Scientist: The target is thioredoxin: MALIHATQEDFEKIASTNEVVVVDFWATWCGPCRAFGPIFEQVSAKFEDVPFVKVDIDQSPDLASAAAIKAVPTVMVIKRGDVIYRQAGALLPADLEDLVNQAKAYDPSKDDENNKDDEGDSVSE

The starting binder is a nanobody, numbered sequentially along its chain: QLQLVESGGGLVQAGGSMRLSCAASRNIFLLAVGWHRQAPGKQRELVAKILISGTDYADSVKGRFTISRDNTKNTVYLQMNSLKVEDTAVYYCAASDLPGGRTYWGQGTQVTVSS

Backbone model:
Amino acid sequence: MALIHATQEDFEKIASTNEVVVVDFWATWCGPCRAFGPIFEQVSAKFEDVPFVKVDIDQSPDLASAAAIKAVPTVMVIKRGDVIYRQAGALLPADLEDLVNQAKAYDPSKDDENNKDDEGDSVSE
Amino acid sequence: QLQLVESGGGLVQAGGSMRLSCAASRNIFLLAVGWHRQAPGKQRELVAKILISGTDYADSVKGRFTISRDNTKNTVYLQMNSLKVEDTAVYYCAASDLPGGRTYWGQGTQVTVSS
């Protein structure tokens, strides 16, 4: 069971020692977070090799700010240190499982041909 | 919006050291941040990258350059030691935003290594 409550320092250690990390940004005042928490925990039991990390945005405001959290719950996925998914809204169990499986299968080398606008100075605009 | 401002460049003798700074306008802890360089007539190349998971370096600078960050100042550094004439270039800081965002670039800072 890799359900973890984390601060910013803990987050660096977790991300450096695990290939995929799944994050639930939540708050105590957030009704939908209460419904999502049990789902997050349930799915975490299916992925022993993936840490499922809960971040209370009021207790870790620096991490919430770094993740640009505007609404809770927000699900974020990190693969090899890159944030590859960040979206607000609770997920159904099957959708969260699918997200984690897709993250595990994701091959970053495949993305070098798509959405690579970081060399965009070749286009005169 | 994210702004990146490089500083610390200039003229240095071969064998010398220099530290570049990249100051960000907001918290960049979760972003991939890199130093790139472009020598005259060459393509821009990645020199060093820092992620939450660790650091990575181009083979040409391993052991001489160190990327680091200070999260309290939203700043990423490039410590350059044992500088060579071939390290002469404009150095750029770049940060890849969270998914759905874009890559942001600084204005560049010139590093000139004289023999």

What is the site like?

Colleague: It spans target helices and strands, with hydrophobic F11, F25, L63, M76, I78 and V83 alongside polar Q8, E12, D62 and R86. All structures and outcomes here are computed, and none is measured.

Scientist: What does L98→Q in the binder's CDR3 do?

Colleague: It gives a poorer predicted binder. An amide replaces a hydrophobic side chain, but neither this variant nor the start is placed reliably on the target, so contacts cannot say why.

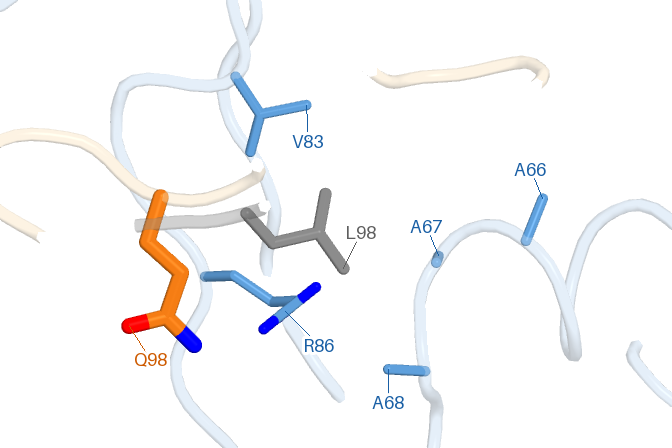
L98→Q near target A67, V83 and R86, with the old side chain gray, the new one orange and target residues blue. Here and below, any dashes link polar atoms that lie close in one sampled model; the discussion ignores those that don't recur across predictions.

Scientist: And N27→I with L30→Y, in CDR1?

Colleague: That is a poorer predicted binder than the start. Position 27 loses its amide and 30 gains a phenol ring, with no dependable pose to interpret.

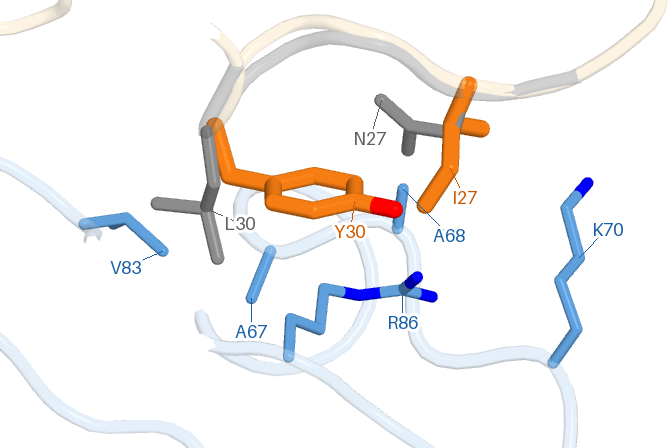
N27→I and L30→Y near target A67, K70 and V83, with the old binder overlaid on the new pose.

Scientist: What about N27→E with S53→R in CDR2?

Colleague: Again a poorer predicted binder. Both neutral side chains become charged, and the placement stays uncertain.

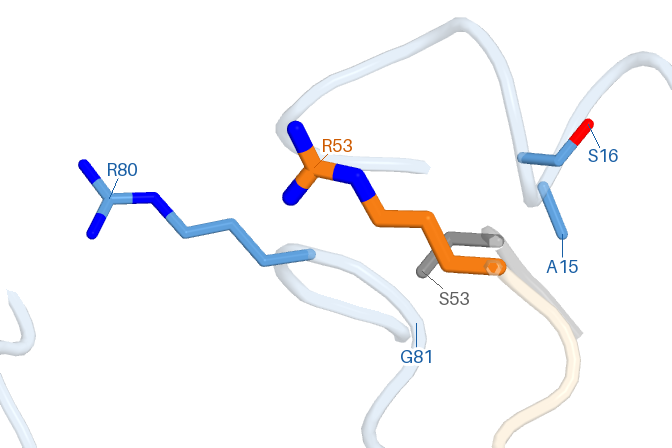
S53→R near target A15, S16, R80 and G81.

Scientist: How does I52→L in CDR2 fare with P99→I in CDR3?

Colleague: The pair makes a poorer predicted binder. One mutation moves a side-chain branch and the other frees the backbone from proline's ring, but their effects cannot be separated.

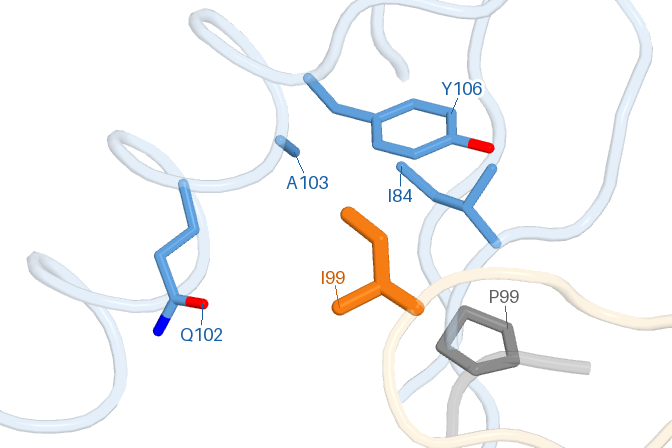
P99→I near target I84, Q102 and Y106, with the old binder overlaid on the new pose.

Scientist: Suppose CDR1 takes F29→K?

Colleague: The result is a poorer predicted binder. A flexible, charged chain replaces an aromatic ring, though no trustworthy contacts show what is lost.

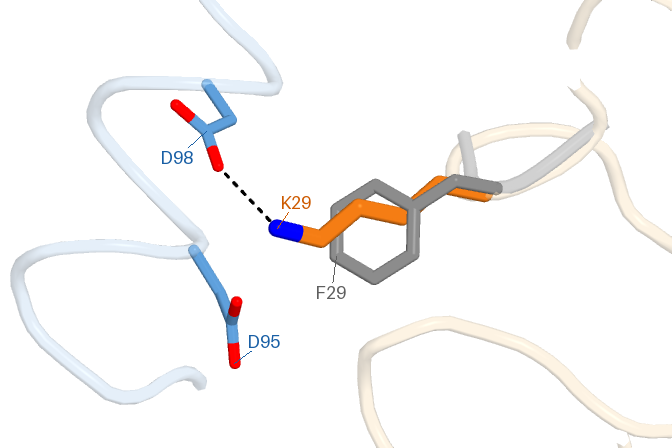
F29→K near target D95 and D98, with the old binder overlaid on the new pose.

Scientist: And L31→N, in the same loop?

Colleague: This trial yields a poorer predicted binder. The side chain turns polar at a similar size, and the pose remains unsettled.

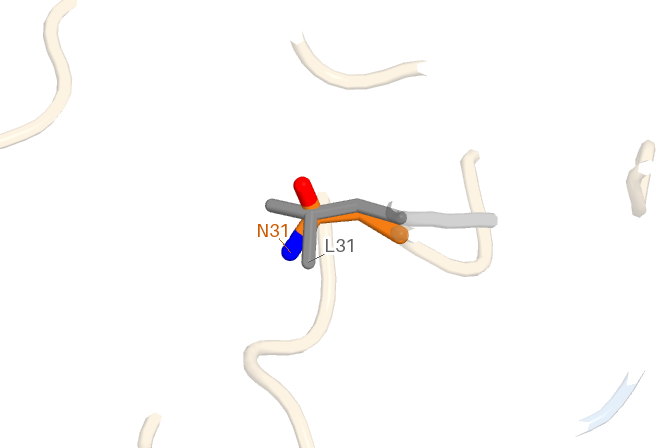
L31→N, with no target residue close enough to draw.

Scientist: What happens with F29→A and I52→G?

Colleague: They produce a poorer predicted binder. Both remove hydrophobic bulk, which might cost packing, but the placement is too doubtful to tell.

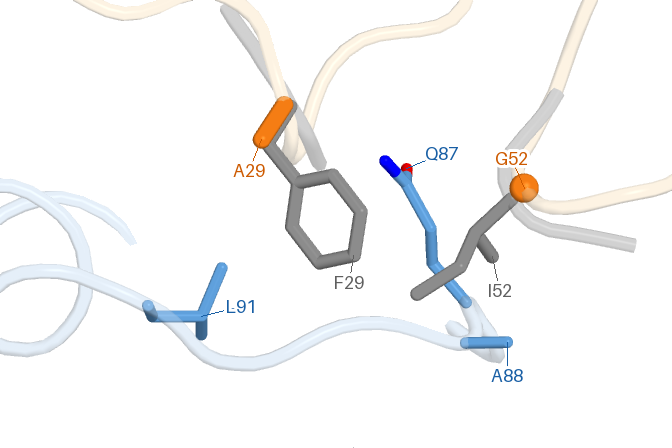
F29→A and I52→G near target Q87, A88 and L91, with the old binder overlaid on the new pose.

Scientist: How about F29→Y with L98→I?

Colleague: It too is a poorer predicted binder. Both mutations are conservative, and there is no reliable interface to explain the drop.

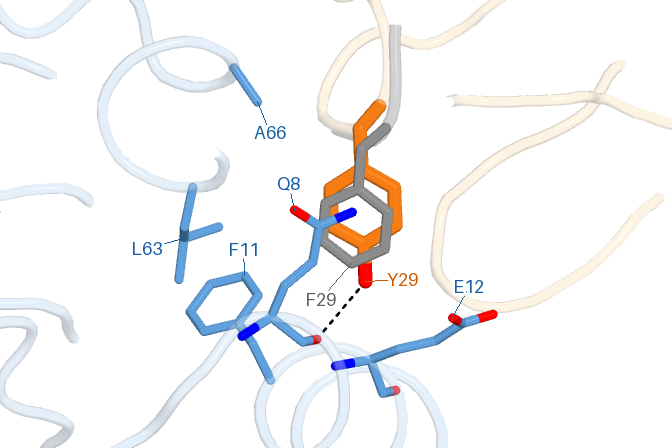
F29→Y near target Q8, F11, E12 and L63.

Scientist: And N27→R with F29→G?

Colleague: A poorer predicted binder results. CDR1 gains a charge and loses a ring without finding a convincing position.

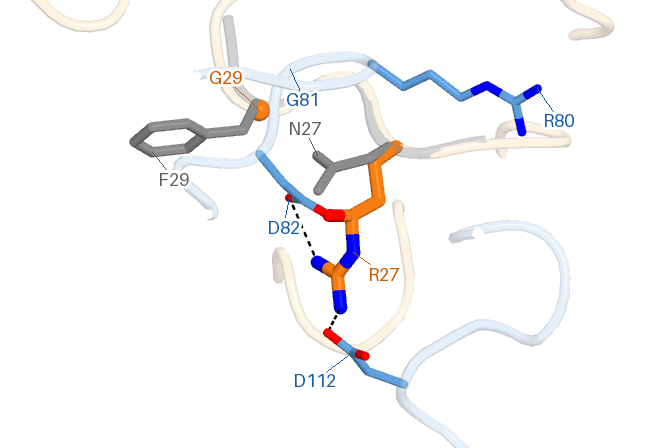
N27→R and F29→G near target R80, D82 and D112, with the old binder overlaid on the new pose.

Scientist: What does L51→D do in CDR2?

Colleague: It makes a poorer predicted binder, so the start remains the best design so far. Aspartate is costly to bury, but whether it is buried here is unclear.

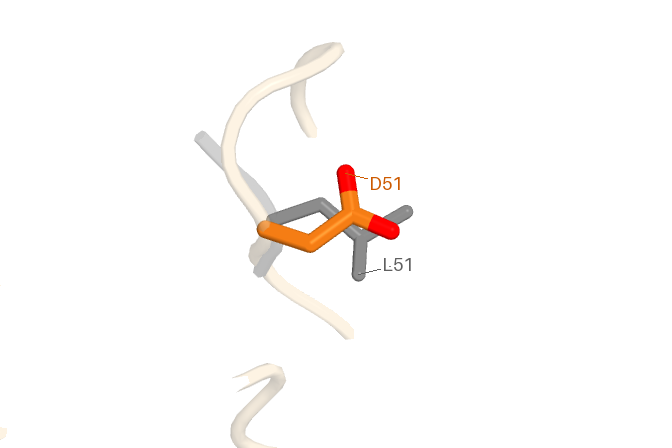
L51→D, with the old binder overlaid on the new pose and no target residue close enough to draw.

Scientist: What about L30→F with T103→S in CDR3?

Colleague: That is a far better predicted binder, and both mutations carry forward. The nanobody now has a credible pose. Its F30 nestles against target F11, F25, L63, A66, A67, M76, I78 and V83, while its S103 only grazes target E113. A large nonpolar ring plausibly fills this hydrophobic pocket better than leucine, although this trial alone cannot divide the credit.

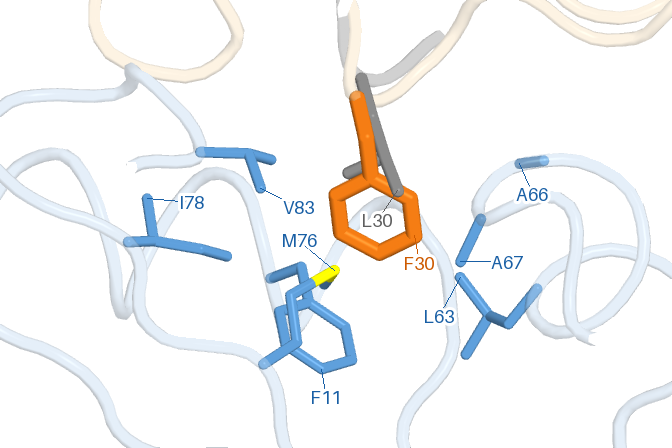
L30→F among target F11, L63, A66, A67, M76, I78 and V83.

Scientist: On that background, what does F29→Y do alone?

Colleague: It gives a poorer predicted binder, so F29 stays. The phenylalanine lies against target Q8, F11, E12 and L63. Tyrosine adds a hydrogen bond to the backbone of target Q8 and reaches A66, but gives up F11, and binder F30 loses target F25. The new bond apparently fails to repay the lost aromatic packing.

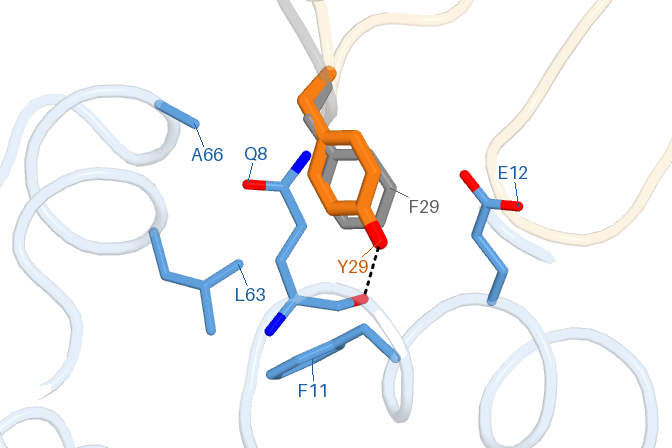
F29→Y beside target Q8, F11, E12, L63 and A66.

Scientist: And P99→N?

Colleague: This is a better predicted binder and becomes the best design so far. Proline rests on target V83 and I84, whereas asparagine hydrogen-bonds to target R86. The pose also shifts, and binder L98 gains contact with target A67. An amide suits an arginine neighbour, but the gain could come from the bond, the shift or both.

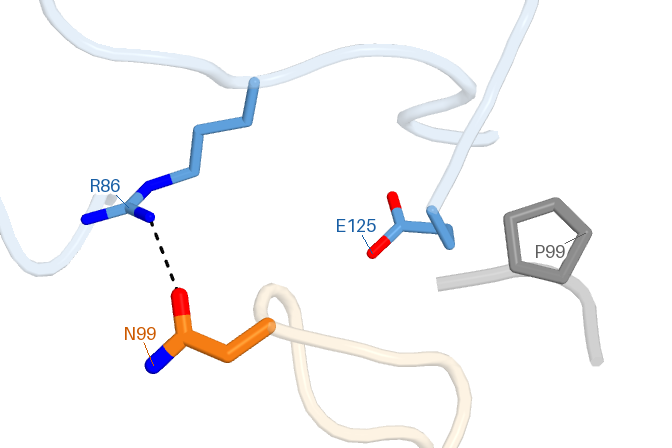
P99→N near target R86 and E125, with the old binder overlaid on the new pose.

Scientist: How do S53→G and L98→I fare together?

Colleague: They make a far poorer predicted binder, and neither is kept. Beforehand, binder S53 touches target A15 and hydrogen-bonds to the backbone of R80, while binder L98 sits against target A67, V83 and R86. Afterwards the nanobody has no dependable placement. Glycine may loosen CDR2, and isoleucine, branching nearer the backbone, may fit less well. Either or both could be responsible.

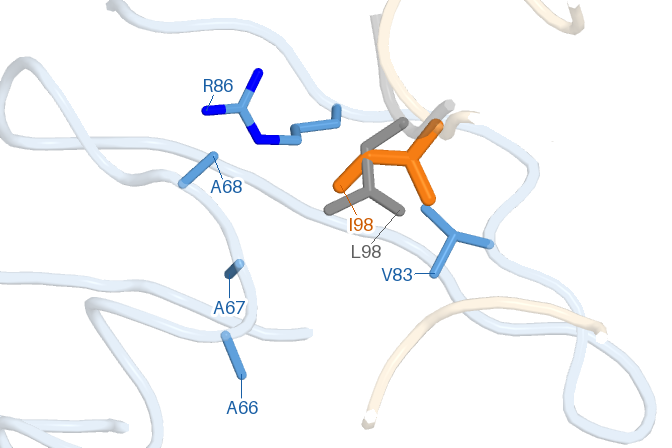
L98→I near target A67, V83 and R86.

Scientist: What if S103→T restores the threonine?

Colleague: It is about as good a predicted binder, and S103 stays. Neither residue keeps a consistent hold on the target. This suggests that L30→F drives the large gain seen when it is paired with T103→S.

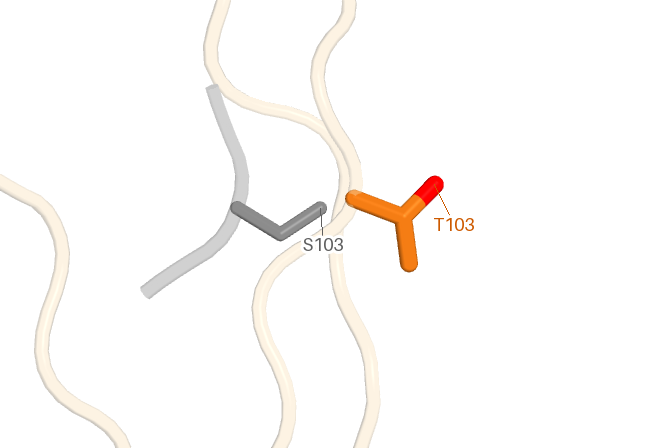
S103→T, with no target residue close enough to draw.

Scientist: And L31→N with G100→A in CDR3?

Colleague: Together they give a better predicted binder, and both are kept. The contacts explain little. Binder L31 has no lasting target contact, N31 merely brushes target A66, and position 100 has no regular partner before or after. Alanine might stiffen the loop, but neither mutation is isolated here. L31→N alone makes the start a poorer predicted binder, so any benefit from it would depend on context.

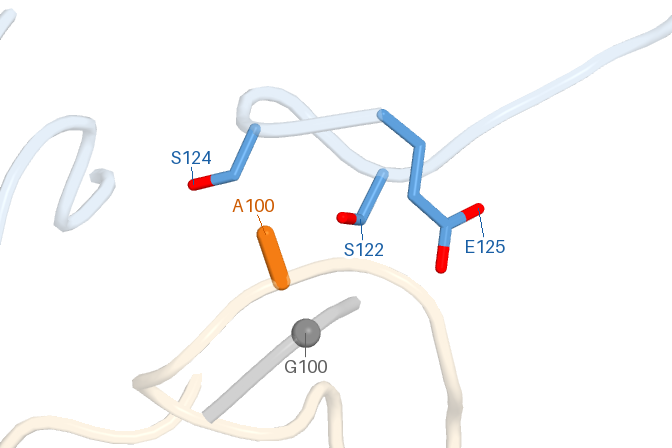
G100→A near target S122, S124 and E125.

Scientist: Which design ranks best overall?

Colleague: The one carrying L30→F, L31→N, P99→N, G100→A and T103→S: QLQLVESGGGLVQAGGSMRLSCAASRNIFFNAVGWHRQAPGKQRELVAKILISGTDYADSVKGRFTISRDNTKNTVYLQMNSLKVEDTAVYYCAASDLNAGRSYWGQGTQVTVSS

It is a far better predicted binder than the start, with moderate confidence in its modelled interface.

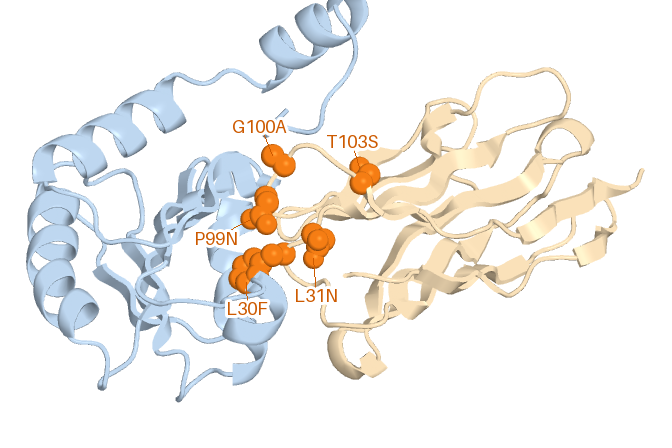
The whole final complex, with the target pale blue, the binder pale orange and side chains that differ from the start as orange spheres.

Scientist: So what does this target want from a binder?

Colleague: The predictions favor neighbouring phenylalanines in CDR1, with F30 in the pocket around target F11, F25, L63, M76 and I78, and binder F29 against target F11 and L63. Aliphatic side chains extend the packing: binder L51 on target G81, binder I52 on target A15 and I78, and binder L98 on target A67, V83 and R86.

Small, neutral polar residues supply the hydrogen bonds. Binder N27 and S53 reach the backbone of target D62 and R80 respectively, and binder N99 reaches target R86. Binder position 103 accepts serine or threonine.

The predictions disfavor tyrosine at binder position 29, where a hydrogen bond comes at the expense of packing, and especially S53→G combined with L98→I. They also disfavor lysine at 29 and aspartate at 51, though those comparisons rest on uncertain poses.